Interviewer: What is the target, and where does the binder sit?

Designer: It is a lactose/cellobiose-specific IIB subunit of a phosphotransferase system from Anaerofustis, or possibly one domain of it. The binder, a nanobody, is modelled against a mostly helical surface bordered by loops. All structures and binding effects here are computed, not measured.

Interviewer: The target sequence is: MITVLVVCGSGVATSTLASEKLKSLCKDENIEIDTYQCKTSDAKARKKMIDPDIIVTTTNMNEEFDIPVINGKALISEVGIKEFKLEFFEAMVKLLGSKSSSVQNG

The starting nanobody, our initial working design, is: EVQLVESGGGLVQPGGSLTLSCAASGSTFTFIYMAWYRQAPGKKRELVAGISVNGFTAYADSVKGRFTISRDNAKNSVYLQMNSLRAEDTAVYYCAVADPGRTTVGHWGQGTLVTVSS

Predicted starting complex, target first:
Amino acid sequence: MITVLVVCGSGVATSTLASEKLKSLCKDENIEIDTYQCKTSDAKARKKMIDPDIIVTTTNMNEEFDIPVINGKALISEVGIKEFKLEFFEAMVKLLGSKSSSVQNG
Amino acid sequence: EVQLVESGGGLVQPGGSLTLSCAASGSTFTFIYMAWYRQAPGKKRELVAGISVNGFTAYADSVKGRFTISRDNAKNSVYLQMNSLRAEDTAVYYCAVADPGRTTVGHWGQGTLVTVSS
Repeated sequence: MITVLVVCGSGVATSTLASEKLKSLCKDENIEIDTYQCKTSDAKARKKMIDPDIIVTTTNMNEEFDIPVINGKALISEVGIKEFKLEFFEAMVKLLGSKSSSVQNG
Repeated sequence: EVQLVESGGGLVQPGGSLTLSCAASGSTFTFIYMAWYRQAPGKKRELVAGISVNGFTAYADSVKGRFTISRDNAKNSVYLQMNSLRAEDTAVYYCAVADPGRTTVGHWGQGTLVTVSS
């Protein structure tokens, strides 16, 4: 199952709303995901503990990560939600492709 | 048992076009992910293009603007329109699908050879 770390600034309620909106968008695409939530300050530690496939953030992060980091402000504001969906689901399709290339048979 | 049947490969000149087709049989469900991969001699198998059940796509950078993936969910089929072909596109092309709830490819086709040569 694909795992998403949802990062927000200081507001835990915001990350919960973003997480639920994201799950709803994925359900519309017939994709089930696990979500975990954290504050920006915890993102590095949580990434190591959870080993997520994608990070979605509603705030600016200065840290570099070795997995996709996608701006998810539209999950809260609903402004630019179409553009978010294109970026997020393009990353999801690439992720599915990337995981599959490591499992090659014959 | 799911079987993937690829067609459309062949010999073509640089700048030419081909359409690859793949039909999945032995399944009653719609795959969440259908894709084309390719493997050139001496290289790893790589993703060329993928498409989700509702039509979101991703492409390898090397084929963007030249290749178009599409799917027909009623026929459980996936297509790759290849335009402006180059010698470096020469490879065996594989159809691939992921079952619902899977995060990896569950089934591969046997491959179809595409040769781009003058």

Numbering runs sequentially along each chain, without an antibody scheme. Is the nanobody substitution Phe56→Val predicted to gain or lose affinity?

Designer: Likely to lose a great deal. Phe56, in the CDR2 loop, rests against the target's Glu29, Lys85, Leu86 and Phe89. The mutant has no reliable pose, perhaps because valine is too short to span that patch.

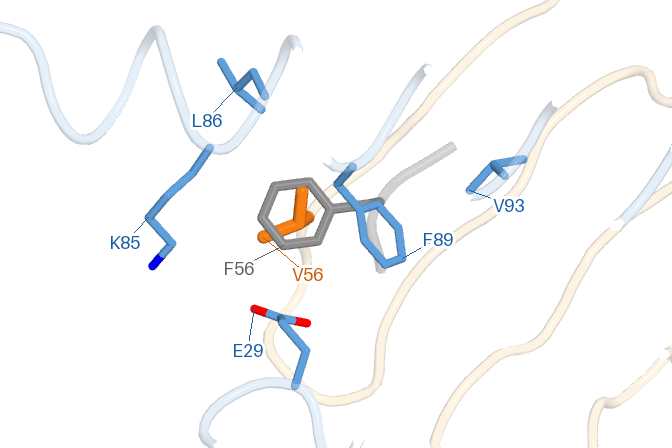
Phe56→Val near target Glu29, Lys85, Leu86 and Phe89, with the old side chain gray, the new one orange and target residues blue. In every panel, a dashed line is a polar contact in that particular model; some don't hold up in repeat predictions, and the text doesn't count them.

Interviewer: Is Thr57→Tyr a gain or a loss?

Designer: A predicted loss. Thr57, also in CDR2, only grazes target Glu90 and Val93. The mutant cannot be placed with confidence, and those faint contacts do not explain why.

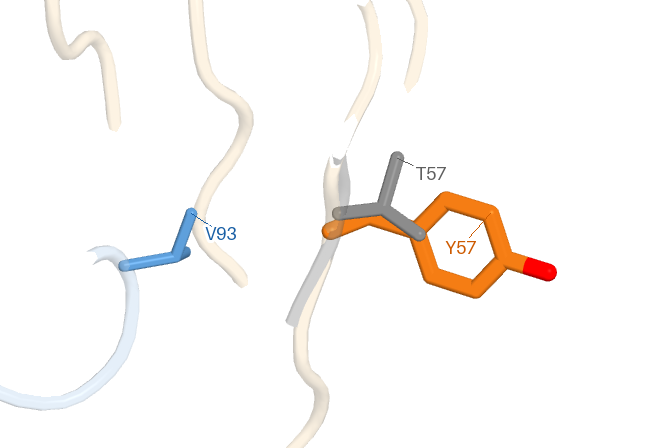
Thr57→Tyr, shown with target Val93.

Interviewer: Would Ser52→Arg bind any differently from the working design?

Designer: Yes, far more weakly, by prediction. Ser52 in CDR2 lightly brushes target Glu29 and Val93. Arginine could in principle pair with the glutamate, but no dependable pose emerges. Its long, charged side chain may suit this partly hydrophobic spot poorly.

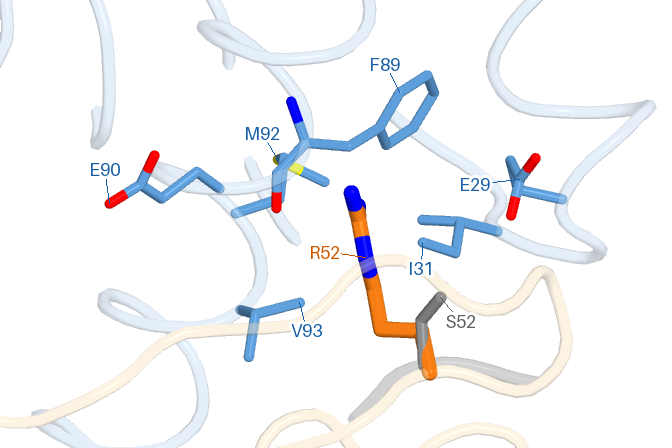
Ser52→Arg laid onto the earlier design's pose, near target Glu29, Ile31, Phe89 and Val93.

Interviewer: Is Ser52→Trp predicted to raise or lower affinity?

Designer: It is predicted to lower it sharply. Serine's light contacts give way to an uncertain pose. The rigid double ring may need more room than the space beside target Val93 allows.

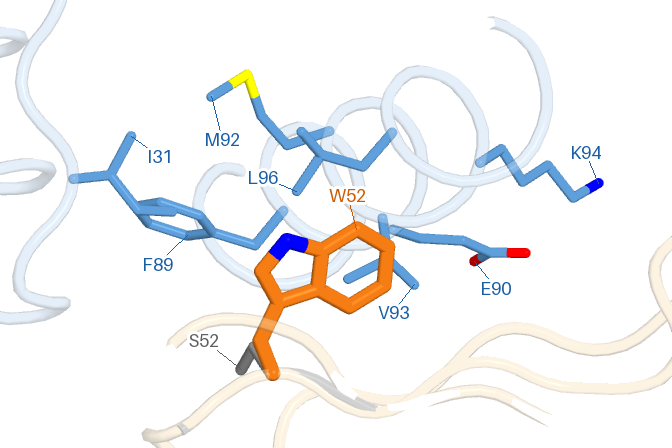
Ser52→Trp laid onto the earlier design's pose, near target Ile31, Phe89, Val93 and Leu96.

Interviewer: In your view, does Phe56→Pro help or hurt?

Designer: It is predicted to hurt badly. The ring that covers target Leu86 and Phe89 is gone, and the complex is no longer well defined. Proline also restricts the backbone, which might distort CDR2.

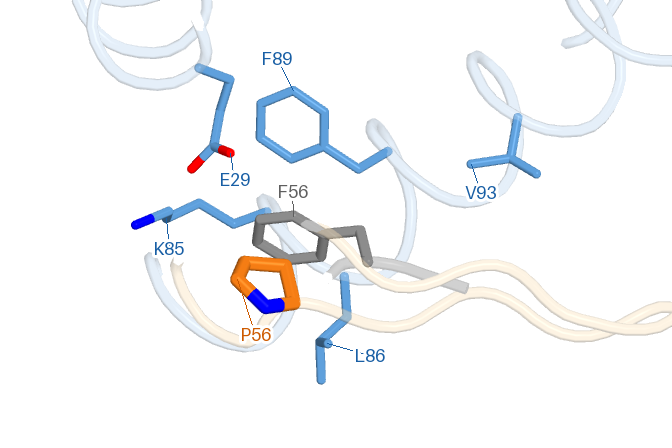
Phe56→Pro beside target Glu29, Lys85, Leu86 and Phe89.

Interviewer: Would Thr57→Phe change binding?

Designer: Yes, it is expected to weaken it. As with tyrosine, a marginal contact is exchanged for a doubtful pose. A six-membered ring here may disturb the nanobody's local shape, though the contacts cannot establish that.

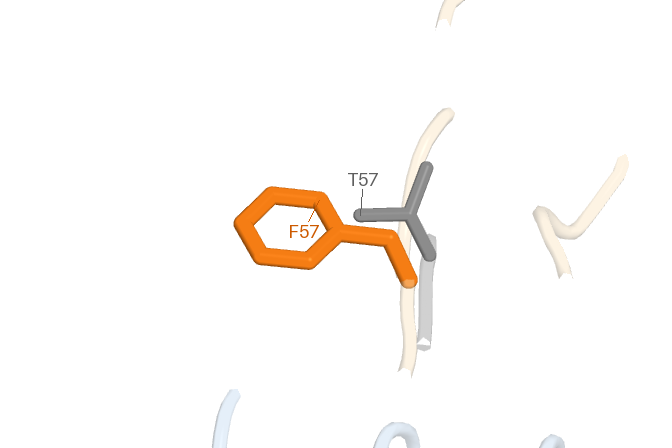
Thr57→Phe, with no target residue close enough to draw.

Interviewer: Is Phe56→Ile expected to gain or lose affinity?

Designer: The prediction is a large loss. Isoleucine is hydrophobic, yet no convincing arrangement replaces phenylalanine's packing. That suggests the patch around target Leu86 and Phe89 needs the reach and flat face of a ring.

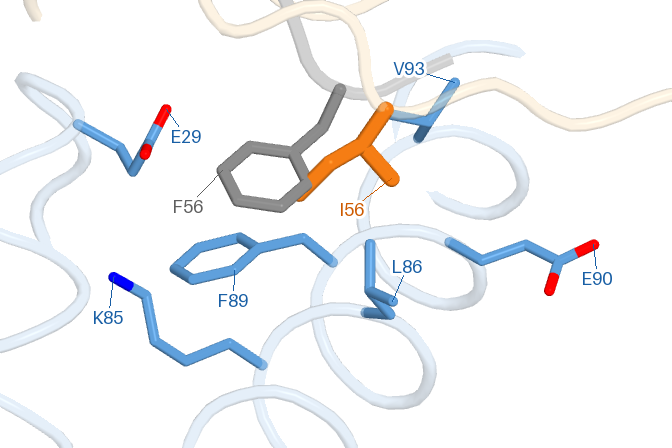
Phe56→Ile beside target Glu29, Lys85, Leu86 and Phe89.

Interviewer: Do you read Ala58→Phe as a gain or a loss?

Designer: As a heavy predicted loss. Ala58 in CDR2 nestles against target Val93 and Lys94, whereas the mutant finds no trustworthy fit. Where a methyl group already reaches the helix, a ring probably crowds it.

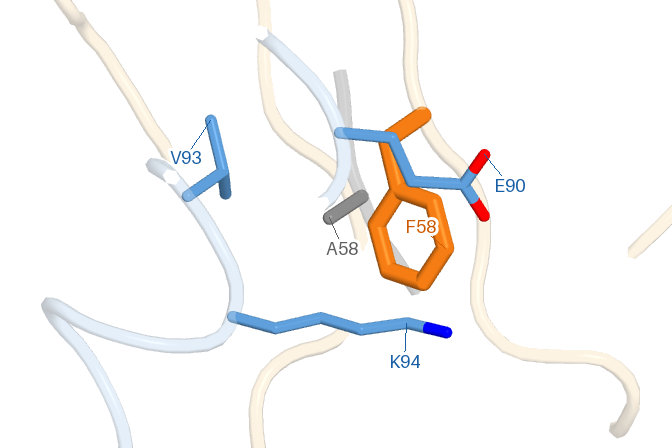
Ala58→Phe with target Glu90, Val93 and Lys94.

Interviewer: Would Thr57→His bind any differently?

Designer: No, essentially no differently, as modelled. Histidine skims target Glu90 and Val93 just as threonine does, while the nanobody's Arg45 loses contact with target Gln104. The position tolerates this smaller, polar ring without apparent benefit, so the working design is still the starting sequence.

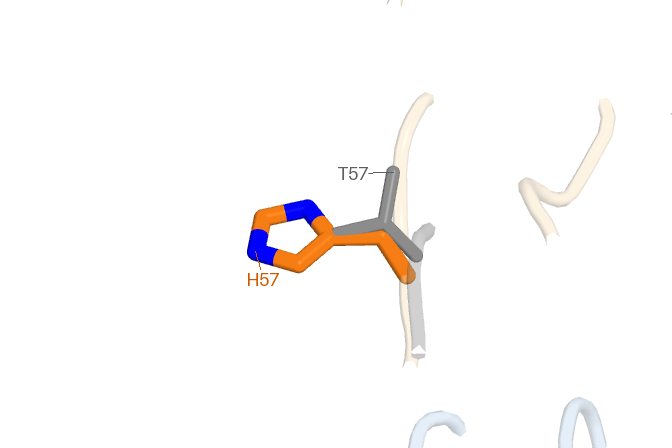
Thr57→His, with no target residue near enough to show.

Interviewer: Is predicted affinity likely to rise or fall with Ile51→Tyr?

Designer: Likely to fall. Ile51 in CDR2 hardly meets target Val93, and the mutant's placement is uncertain. Lost contact explains little here; isoleucine may instead help support the loop.

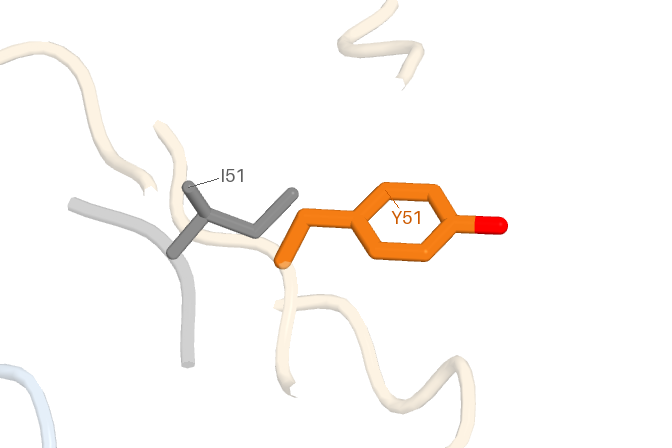
Ile51→Tyr, with no target residue within drawing range.

Interviewer: Is Ser52→Gly a gain or a loss for binding?

Designer: A large computed loss. Removing the side chain that brushes target Glu29 and Val93 leaves no reliable pose. Glycine may loosen the loop or leave a gap, so excess bulk is apparently not the only hazard here.

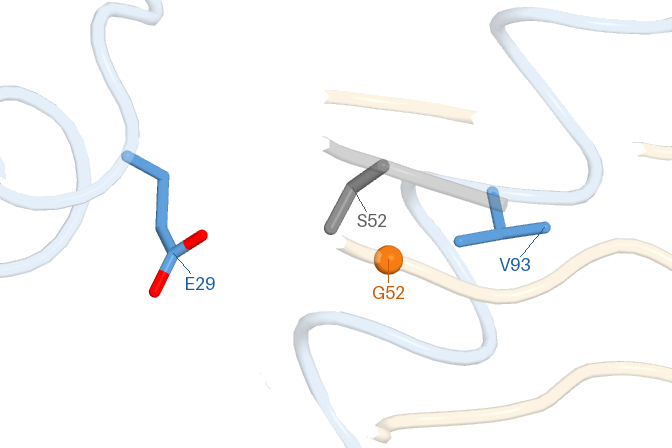
Ser52→Gly with target Glu29 and Val93.

Interviewer: Would Phe56→Tyr alter how tightly the nanobody binds?

Designer: Yes, it is predicted to bind more strongly. Tyrosine keeps the packing against target Glu29, Lys85, Leu86 and Phe89, although the nanobody's Thr104 loses touch with target Lys99. The hydroxyl may suit the patch's charged rim, but it shows no new hydrogen bond, so the contacts leave the gain unexplained. Tyr56 enters the working design.

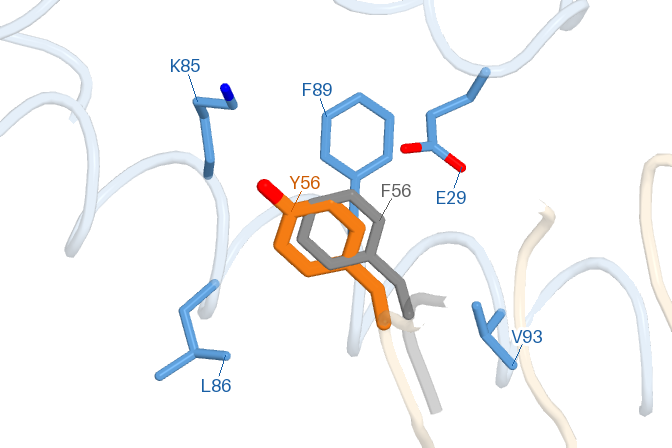
Phe56→Tyr beside target Glu29, Lys85, Leu86 and Phe89.

Interviewer: On that background, is Asn54→Ser expected to gain or lose affinity?

Designer: Likely neither; predicted affinity holds. Asn54 in CDR2 hydrogen-bonds to the backbone of target Asp28, lies against target Glu29, and bonds to that glutamate through both side chain and backbone. Serine keeps only a hydrogen bond to Glu29, suggesting that the fuller network adds little. The substitution is not carried forward.

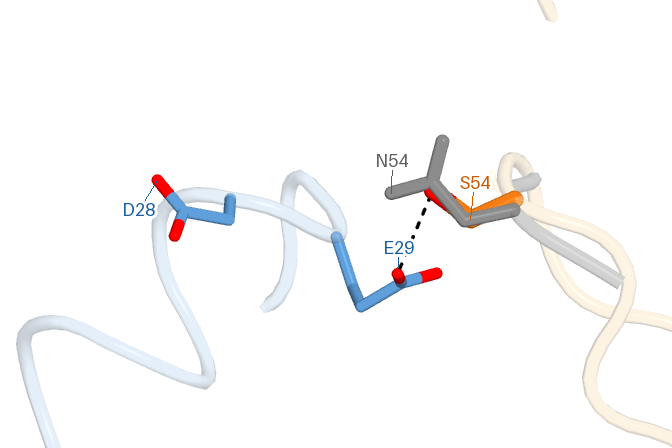
Asn54→Ser with target Asp28 and Glu29.

Interviewer: Would you call Asn54→Leu a gain or a loss?

Designer: A predicted gain. Leucine gives up asparagine's side-chain hydrogen bonds, keeps the backbone bond to target Glu29, and leans on both Asp28 and Glu29. Exposed hydrogen bonds compete with water, and even acidic residues offer carbon surface, so packing may be worth more here. The working design takes Leu54.

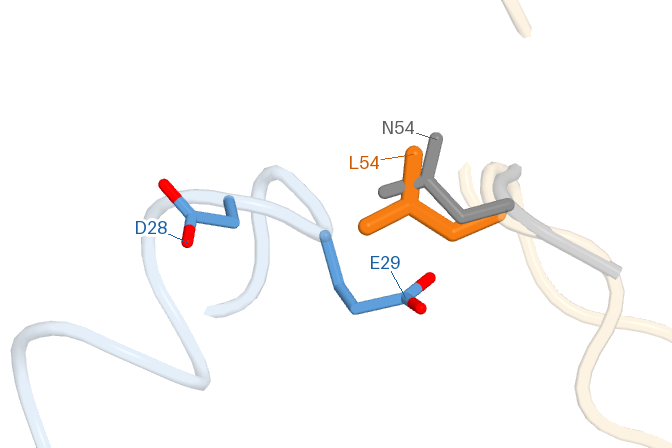
Asn54→Leu with target Asp28 and Glu29.

Interviewer: Would Ser52→Leu bind differently from this working design?

Designer: Yes, more strongly, according to the prediction. At this stage Ser52 hydrogen-bonds to target Glu29. Leucine trades that bond for packing against Glu29, Ile31, Phe89 and Val93, while the nanobody's Tyr33 stops pressing on target Gly97. Leucine plausibly fills a mostly hydrophobic hollow that suits neither arginine nor tryptophan and that glycine leaves empty, though those mutants lack Tyr56 and Leu54. Leu52 is kept.

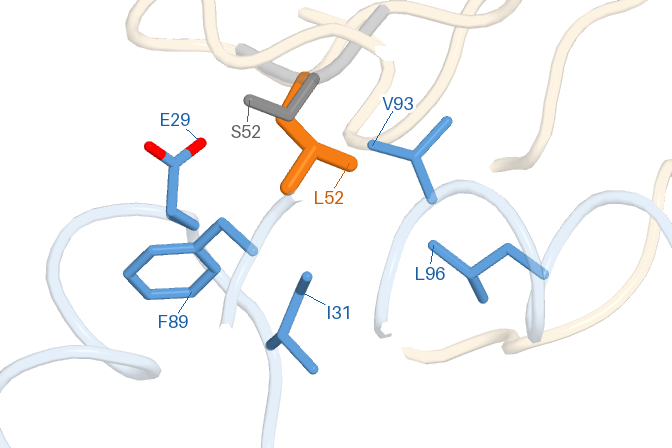
Ser52→Leu among target Glu29, Ile31, Phe89 and Val93.

Interviewer: Is Ala98→Ile predicted to gain or lose affinity?

Designer: Likely to gain. Ala98, in CDR3, makes no consistent contact with the target, whereas isoleucine reaches its Leu96. The nanobody's Ile32, in CDR1, also picks up contact with target Ile31. Burying more hydrophobic surface probably accounts for the improvement, and Ile98 joins the working design.

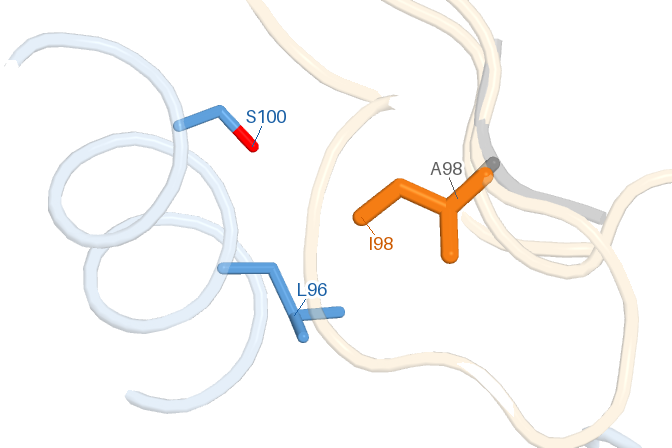
Ala98→Ile with target Leu96 and Ser100.

Interviewer: Which design ranks highest overall?

Designer: The one combining Ser52→Leu, Asn54→Leu, Phe56→Tyr and Ala98→Ile. It is predicted to bind far better than the start, with a confidently modelled interface. Its sequence is: EVQLVESGGGLVQPGGSLTLSCAASGSTFTFIYMAWYRQAPGKKRELVAGILVLGYTAYADSVKGRFTISRDNAKNSVYLQMNSLRAEDTAVYYCAVIDPGRTTVGHWGQGTLVTVSS

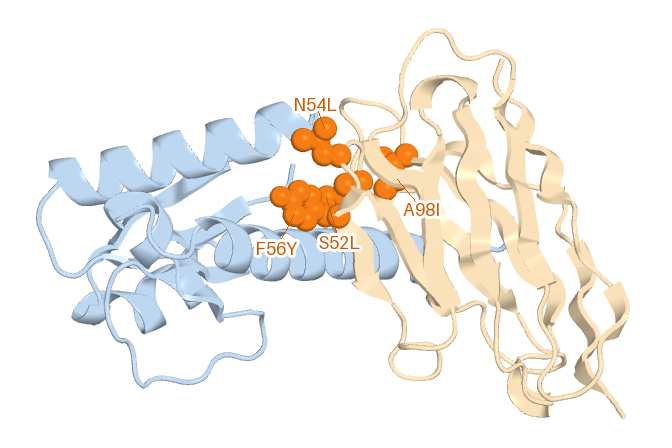
The whole final complex, with the target pale blue, the binder pale orange and side chains that differ from the start as orange spheres.

Interviewer: What does this target want from a binder?

Designer: The predictions favor closely fitted packing, centered on CDR2. They favor an aromatic ring at binder position 56, preferably tyrosine, against target Lys85, Leu86 and Phe89. They also favor medium-sized aliphatic side chains: leucine at 52 among target Ile31, Phe89 and Val93, leucine at 54 over target Asp28 and Glu29, and isoleucine at 98 against target Leu96. Position 58 appears best kept small.

Around that core, the binder's Tyr33 and Tyr37 hydrogen-bond to the backbone of target Gly97, its Lys64 forms a salt bridge with target Glu90, and its Val105 backbone bonds to target Ser100. No mutant tests how much these contribute.

The predictions argue against valine, isoleucine or proline at binder position 56, against arginine, tryptophan or glycine at 52, and against large aromatic rings at 51, 57 and 58. They reward added hydrophobic surface where its size and shape appear to match the space the target offers.